Designing a minibinder for a UspA domain-containing protein

The binder covers a surface of helices and loops, with hydrophobic side chains bordered by charged ones, on a UspA domain-containing protein from Alphaproteobacteria. Every structure and effect on binding described here is computed, not measured in a laboratory.

Target sequence: MYKNILIPVALDKEHDTQASFKAARQLADADAVFTVVHVQEPIPAYVGSQIPSEVLAHTRHEILENLHKTASEISDAKVQLISGHAGRAIVDFANQSDADCIVLASHKPGFEDIFLGSTANRVVHHAKCSVHVIR

Starting binder, 86 residues: SAEDDYYLFKFLIALTHVFQSVESNEDDVEKMFRLLDEMDKAIKKVKEKKNRAKIKYLLELLINYLRDIGNPYLEDVEELYKKHFQ

The two are predicted to dock like this:
């Protein structure tokens, strides 16, 4: 059983998110801490230069509001919005926060997916803690 | 005008979300079509020539980006572009 569980979420994947929360609860010790994290990918710099900063701030605010709403579905979870490429950002944050388990949904329907998605694959290869992948 | 600025803002928000969704490699068909619909609705409301030219340019940037990476929504965005700008 785990005490410090990191749950990366994609925000508009309610089925995957609910499956991750269910698994995290089953894997958790009674006093476990959950951290729900979303990775915000950068946009190309040449596009970003064309977008007013107030628009970028607004989109970040919307994402953070959605993340808090999503995280409210698993009681007393910490909330973190991080930036970067998903797999690497998740591993780096897990190390920084001393997570002992990462619960991932690999929500990839419609591909030849005897393989993990790229995010899950990178996390499995590089994480120093246990990784639970939900398909 | 204030109305134009409002709908340009709505378009830019949707556009930013489209770019972020494409970069994440997370395919959410329902989200993508909702965002494209939001862009379509906002473009219908923007009347000023200057603002429409900016929207046209930004859609061209998106189209070029989607083409470069082989993204499956390229044709949907091209359809949106043609609907409003030929």
């Amino acid at each position: 059983m785990y005490k410090n569980i990191l749950i990366p979420v994609a925000l508009d994947k309610e089925h995957d998110t609910q499956a991750s929360f269910k698994a995290a609860r089953q894997l958790a010790d009674a006093d476990a801490v959950f951290t729900v994290v979303h990775v915000q990918e950068p946009i190309p710099a040449y596009v970003g230069s064309q977008i007013p900063s107030e628009v970028l701030a607004h989109t970040r605010h919307e994402i953070l509001e959605n993340l808090h709403k999503t995280a409210s579905e698993i009681s007393d979870a910490k909330v973190q919005l991080i930036s970067g490429h998903a797999g690497r950002a998740i591993v780096d944050f897990a190390n920084q926060s001393d997570a002992d388990c990462i619960v991932l949904a690999s929500h990839k329907p419609g591909f030849e997916d005897i393989f993990l998605g790229s995010t899950a694959n990178r996390v499995v290869h590089h994480a120093k803690c246990s990784v639970h992948v939900i398909r | 005008s204030a109305e134009d600025d409002y709908y340009l803002f709505k378009f830019l928000i949707a556009l930013t979300h489209v770019f972020q969704s494409v970069e994440s490699n997370e395919d959410d068909v329902e989200k993508m079509f909702r965002l494209l619909d939001e862009m379509d609705k906002a473009i219908k409301k923007v009347k000023e020539k200057k603002n429409r030219a900016k929207i046209k340019y930004l859609l061209e940037l998106l189209i070029n980006y989607l083409r470069d990476i082989g993204n499956p929504y390229l044709e949907d965005v091209e359809e949106l572009y043609k609907k409003h700008f030929q």

Each trial makes substitutions in the baseline, the best binder so far, and they carry forward only if the variant ranks higher.

Does p.Lys31Gln/p.Lys54Ser improve on the baseline? No, predicted binding declines sharply, and the binder has no reliable placement. Neutral glutamine in helix 2 cannot keep Lys31's salt bridge to target Asp12. That may matter more than losing Lys54, which only grazes target Gln50 from helix 3, but neither substitution is tested alone.

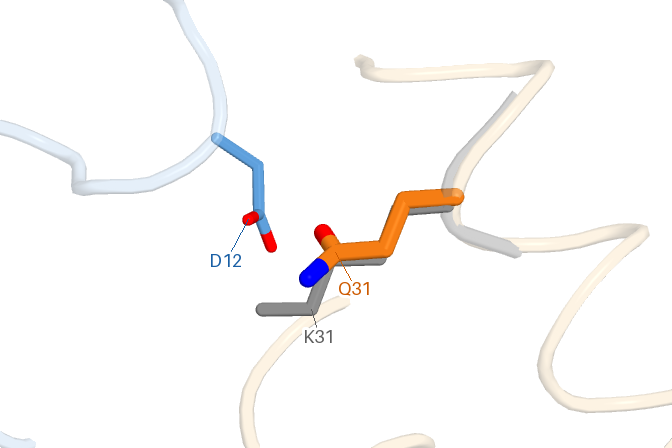
Binder p.Lys31Gln overlaid on the earlier pose near target Asp12, with the old side chain gray, the new orange and target residues blue. Only one of the repeated predictions is pictured each time, with dashes for its possible hydrogen bonds; the description keeps to bonds found in a majority of the models.

Would p.Phe19Trp/p.Arg34Lys make the binder better? Probably not; the prediction is worse and the placement uncertain. Phe19 in helix 1 rests against target Ile43, Pro44 and Val47, where tryptophan may be too bulky. Arg34 in helix 2 only brushes target Asp12, though its replacement could contribute.

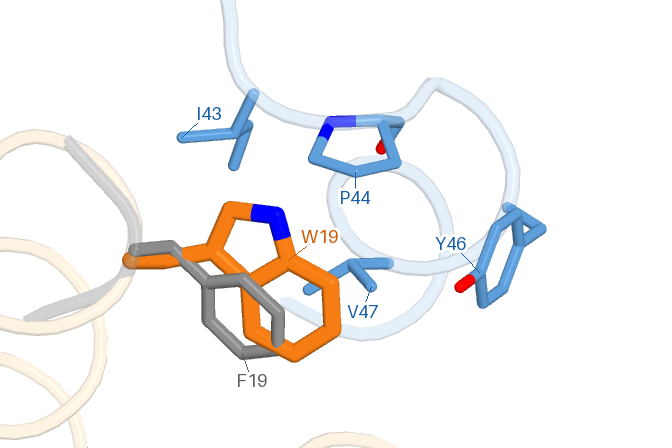
Binder p.Phe19Trp overlaid on the earlier pose, with target Ile43, Pro44, Tyr46 and Val47.

After p.Phe9Ile/p.Arg34Lys, how well does the design bind? It is predicted to bind far less well, with no settled position. Phe9 in helix 1 lies against target Glu54, Val55 and His58, a span that isoleucine may fail to cover. The share due to Lys34 is again unknown.

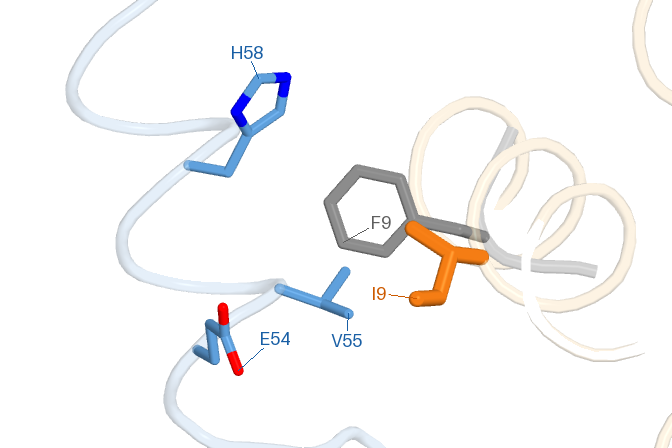
Binder p.Phe9Ile beside target Glu54, Val55 and His58.

Does p.Phe19Ile improve binding? No, predicted binding falls steeply, and no dependable complex emerges. Isoleucine is still hydrophobic, so the patch at target Ile43, Pro44 and Val47 seems to need the reach or flat face of a ring.

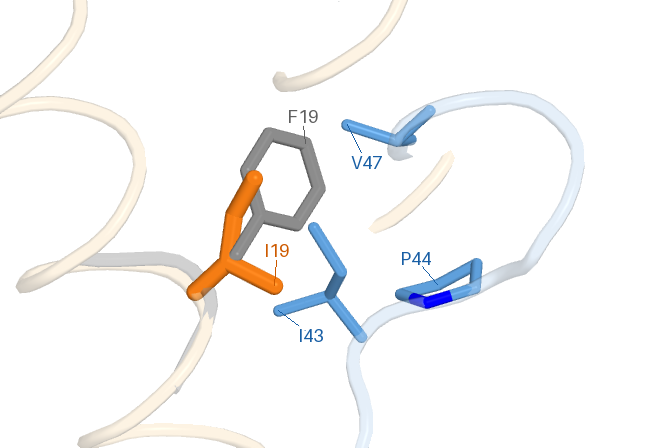
Binder p.Phe19Ile overlaid on the earlier pose, with target Ile43, Pro44 and Val47.

Would p.Leu12Ile/p.Ile13Gln help? Probably not; it is modelled as far worse and cannot be placed reliably. In helix 1, Leu12 meets target Pro52 and Val55, while Ile13 meets target His58 and Thr59. Branching nearer the backbone at 12, added polarity at 13, or both may spoil this fit.

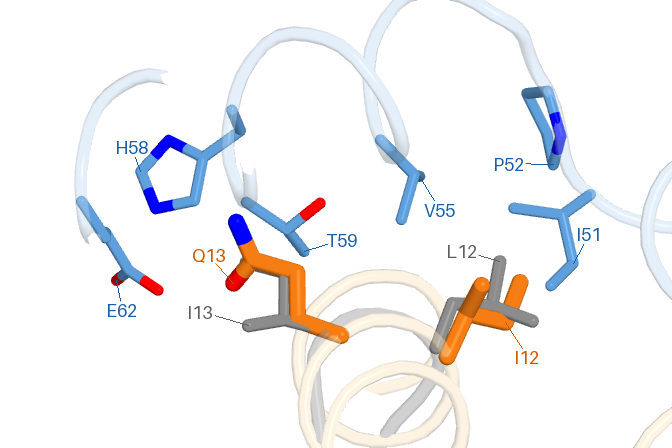
Binder p.Leu12Ile/p.Ile13Gln overlaid on the earlier pose, with target Pro52, Val55, His58 and Thr59.

How does binding fare after p.Ser24Arg/p.Lys31Arg? It is predicted to improve, and both substitutions enter the baseline. Ser24 in helix 1 simply touches target Glu41, whereas Arg24 makes a backbone hydrogen bond with it and reaches target Ala10. Arg31 preserves the salt bridge to target Asp12, and binder Gln20 gains a hydrogen bond to target Gln40. The added bonds may explain the pair's advantage.

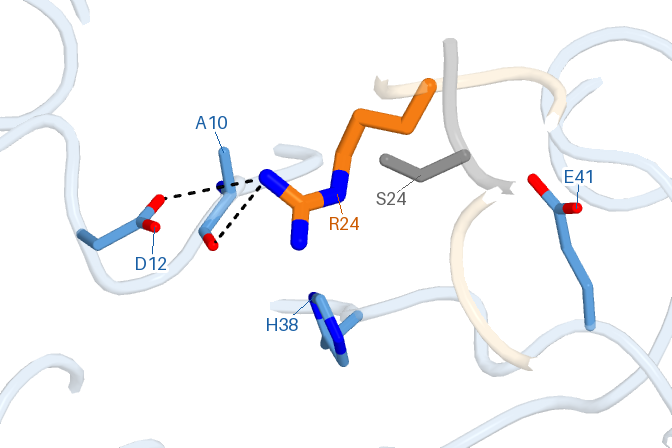
Binder p.Ser24Arg among target Ala10, Asp12, His38 and Glu41.

Does p.Glu23Val improve on this baseline? No, predicted binding is on a par, so Glu23 stays. Valine removes a negative charge from helix 1 near target Glu41 but finds no stable contact, and binder positions 23 and 24 both lose backbone hydrogen bonds with that residue. Relief and loss may cancel.

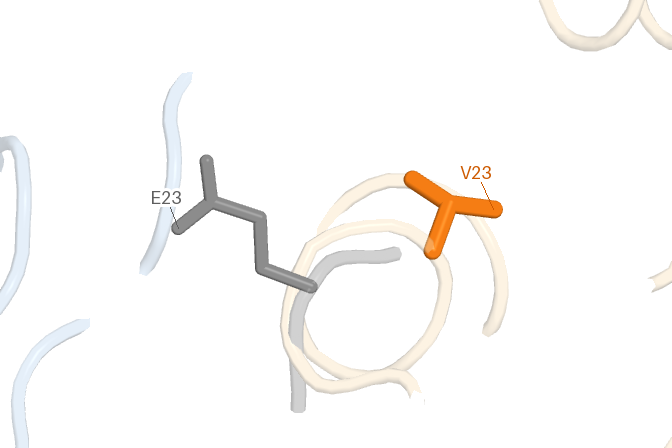
Binder p.Glu23Val, with the old binder overlaid on the new pose and no target residue near enough to draw.

Would p.Phe19Asp/p.Arg31Lys make the binder better? Probably not; the prediction is far worse, with no trustworthy placement. Lysine at 31 has already paired with target Asp12 in the starting design, so suspicion falls on Asp19, which would put a charge against hydrophobic target Ile43, Pro44 and Val47.

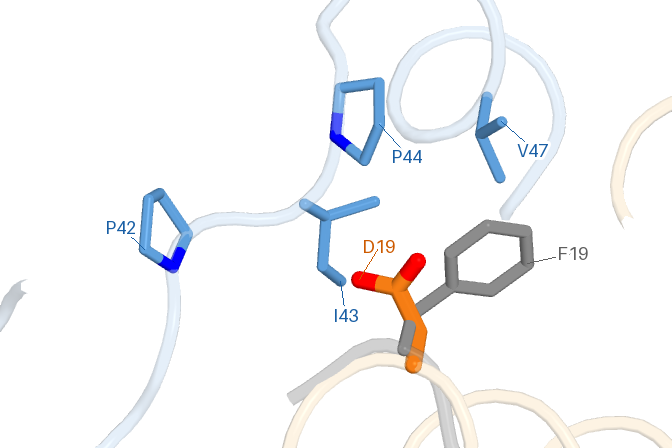
Binder p.Phe19Asp overlaid on the earlier pose, with target Pro42, Ile43, Pro44 and Val47.

After p.Ile13Val/p.Arg24Asn, how well does the design bind? Far better, by prediction, and it becomes the baseline. Asn24 gives up arginine's contact with target Ala10 and hydrogen bonds to target His38, Gln40 and the backbone of Val39 and Glu41. Its amide both donates and accepts hydrogen bonds, which plausibly suits this strand and the adjoining loop. Val13 touches target Thr59 as well as His58, so either substitution may contribute.

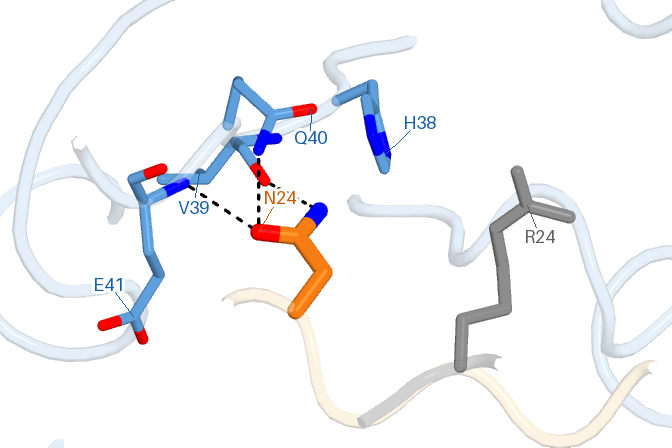
Binder p.Arg24Asn, with the old binder overlaid on the new pose, beside target His38 through Glu41.

Does p.Lys54Asn/p.Leu58Ser improve binding? No, predicted binding drops greatly, leaving the complex uncertain. In helix 3, Leu58 leans on target Gln50, which Lys54 hardly reaches. Small, polar serine probably removes that support, although Asn54 may share the blame.

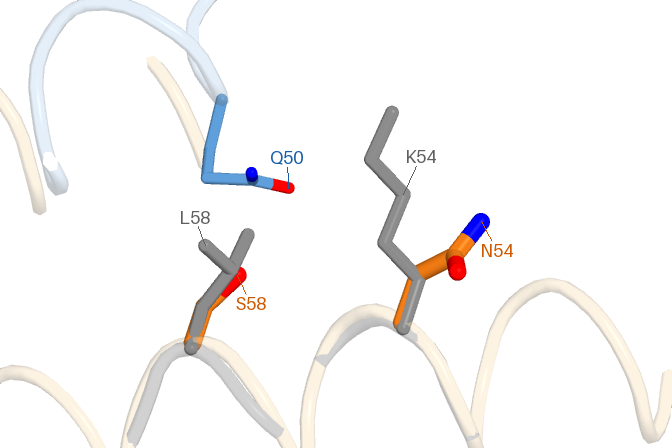
Binder p.Lys54Asn/p.Leu58Ser overlaid on the earlier pose, with target Gln50.

Would p.Asp27Pro help? Probably not; it is computed to be far worse. Asp27, in a binder loop, makes a backbone hydrogen bond with target Asp12, while Pro27 merely skims target Lys13. Proline lacks a backbone NH and may distort the loop. Binder Arg31 and Arg34 gain salt bridges to target Asp12, but these do not compensate.

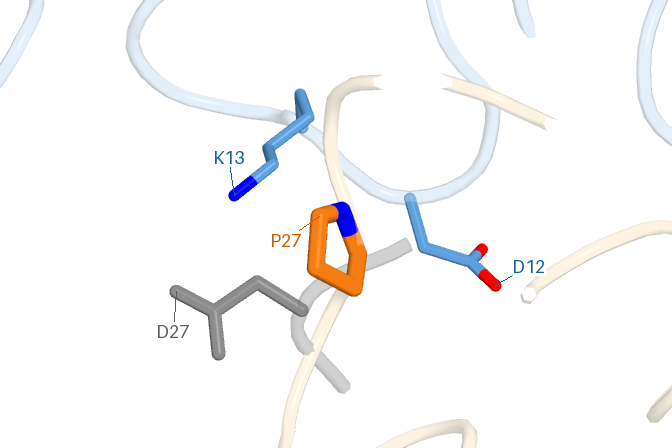
Binder p.Asp27Pro beside target Asp12 and Lys13.

How does binding fare after p.Leu12Gln/p.Phe19Trp? It is expected to be much weaker, with no clear placement. Polar glutamine replaces the leucine against target Pro52 and Val55, and tryptophan may crowd target Ile43 and Val47. Both hydrophobic patches could suffer.

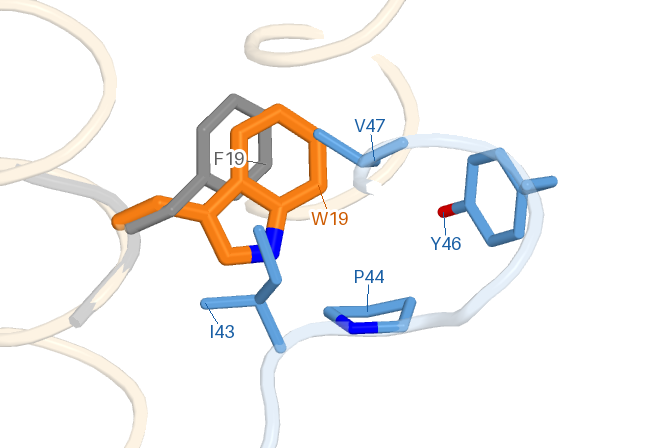
Binder p.Phe19Trp overlaid on the earlier pose, near target Ile43, Pro44, Tyr46 and Val47.

Does p.Glu23His/p.Leu61Glu improve on the baseline? No, predicted binding declines sharply, even though His23 removes the like charge near target Glu41 and hydrogen bonds to the backbone of target Pro42. In helix 3, Leu61's contact with target Tyr46 gives way to a carboxylate against target Tyr46 and Val47, a plausible penalty. Binder Val13, Thr16 and Gln20 also lose contacts.

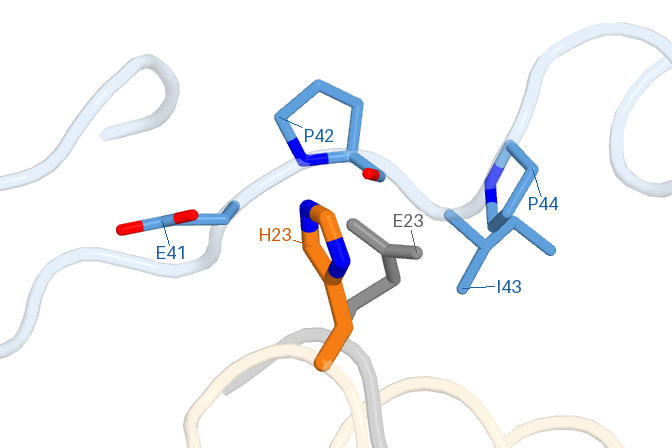
Binder p.Glu23His beside target Glu41 through Pro44.

Would p.Asn24Ser make the binder better? Probably not; the prediction is far worse. Serine touches target Glu41 but loses the hydrogen bonds along target His38 through Glu41, presumably because a short hydroxyl cannot span them. This single substitution shows that Asn24 matters in its own right.

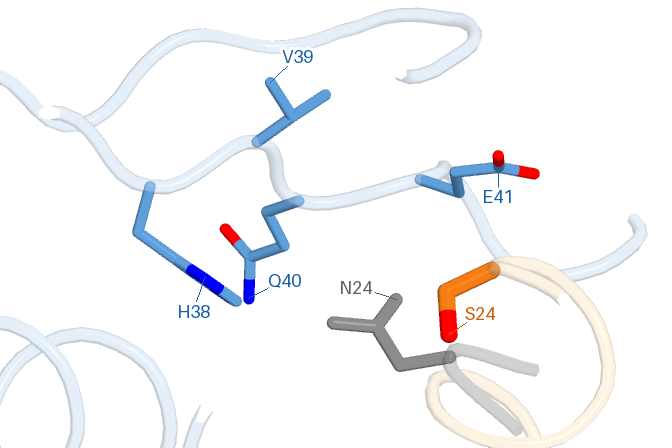
Binder p.Asn24Ser beside target His38 through Glu41.

After p.Asn24Gln, how well does the design bind? It is predicted to bind less well. Glutamine keeps the bonds to the backbone of target Val39 and Glu41 but loses those to target His38 and Gln40. The amide appears suitable, but the side chain one carbon too long.

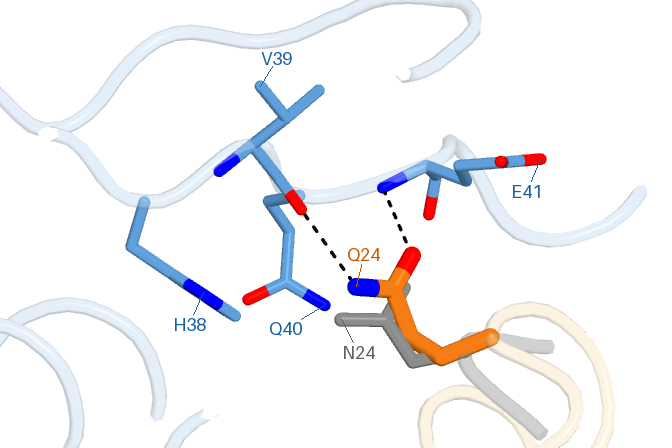
Binder p.Asn24Gln beside target His38 through Glu41.

Does p.Phe19Tyr/p.Lys50Arg improve binding? No, predicted binding is about level, and the baseline stands. Tyrosine keeps a six-membered ring on target Ile43 and Val47 and adds target Pro44, while binder Glu23 and Tyr57 lose contacts. Position 50 in helix 3 makes no lasting contact either way.

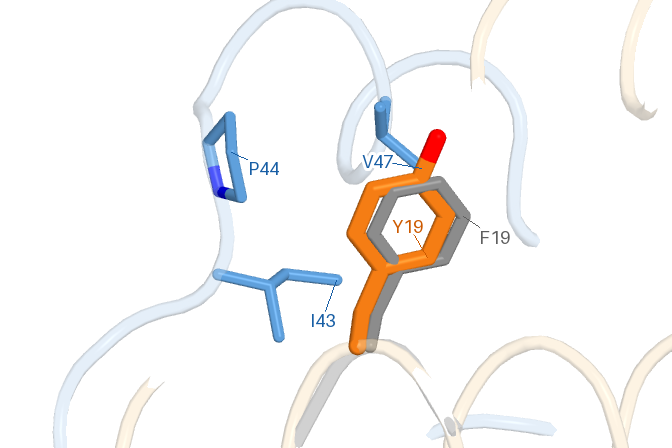
Binder p.Phe19Tyr against target Ile43, Pro44 and Val47.

Would p.Leu12Phe help? Probably not; the prediction is essentially unchanged, so Leu12 stays. Phenylalanine retains target Pro52 and Val55 and also reaches target Ile51. The site seems to accommodate a larger hydrophobic group without rewarding it.

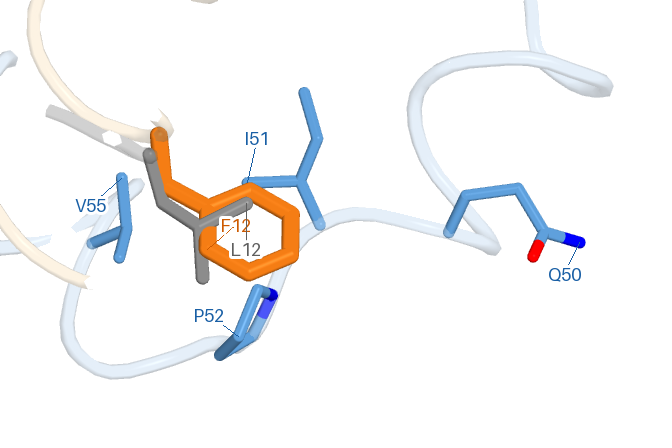
Binder p.Leu12Phe beside target Gln50, Ile51, Pro52 and Val55.

How does binding fare with p.Glu23Val on the present baseline? It is predicted to improve, and valine is kept. Val23 now sits against target Glu41 and Ile43 without glutamate's repulsion, although binder Asn24 loses its bond to target His38. Valine found no stable contact before Val13 and Asn24 arrived, so its value apparently depends on the surrounding fit.

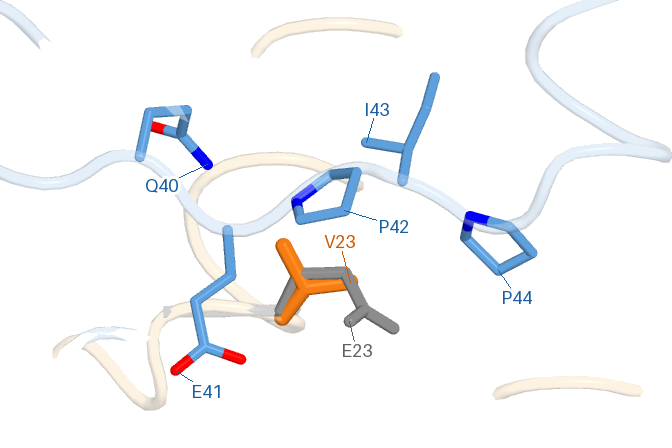
Binder p.Glu23Val beside target Gln40 through Pro44.

Does p.Tyr65Asn improve on the baseline? No, predicted binding falls greatly, and the placement becomes unreliable. Tyr65 in helix 3 rests on target Pro44. Aromatic rings pair well with proline, and small, polar asparagine probably cannot supply that surface.

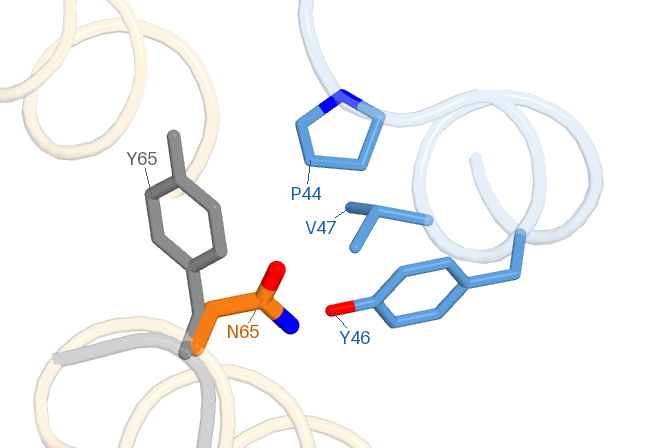
Binder p.Tyr65Asn overlaid on the earlier pose, with target Pro44, Tyr46 and Val47.

The best design carries p.Ile13Val/p.Glu23Val/p.Ser24Asn/p.Lys31Arg. It ranks far above the start and has a confidently predicted interface.

Final sequence: SAEDDYYLFKFLVALTHVFQSVVNNEDDVERMFRLLDEMDKAIKKVKEKKNRAKIKYLLELLINYLRDIGNPYLEDVEELYKKHFQ

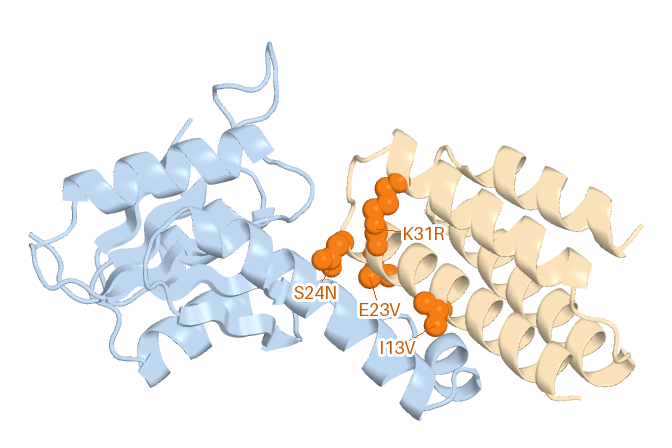
The whole final complex, with the target pale blue, the binder pale orange and side chains that differ from the start as orange spheres.

The predictions favor a binder that combines hydrophobic coverage with precisely placed hydrogen bonds. Single substitutions give the clearest support to Asn24 along target Val39 through Glu41, Phe19 on target Ile43 and Val47, and Tyr65 on target Pro44. Valine is preferred to glutamate at binder position 23 once Val13 and Asn24 are present. Tyrosine appears acceptable at 19, and either leucine or phenylalanine at 12. Paired substitutions suggest, less firmly, keeping binder Phe9, a small hydrophobic residue at 13, leucines at 58 and 61, and a positive charge at 31.

The predictions disfavor isoleucine at binder position 19, serine or glutamine in place of Asn24, proline at 27 and asparagine at 65. More tentatively, they argue against tryptophan at 19 and against polar or charged side chains at the binder's other hydrophobic contacts.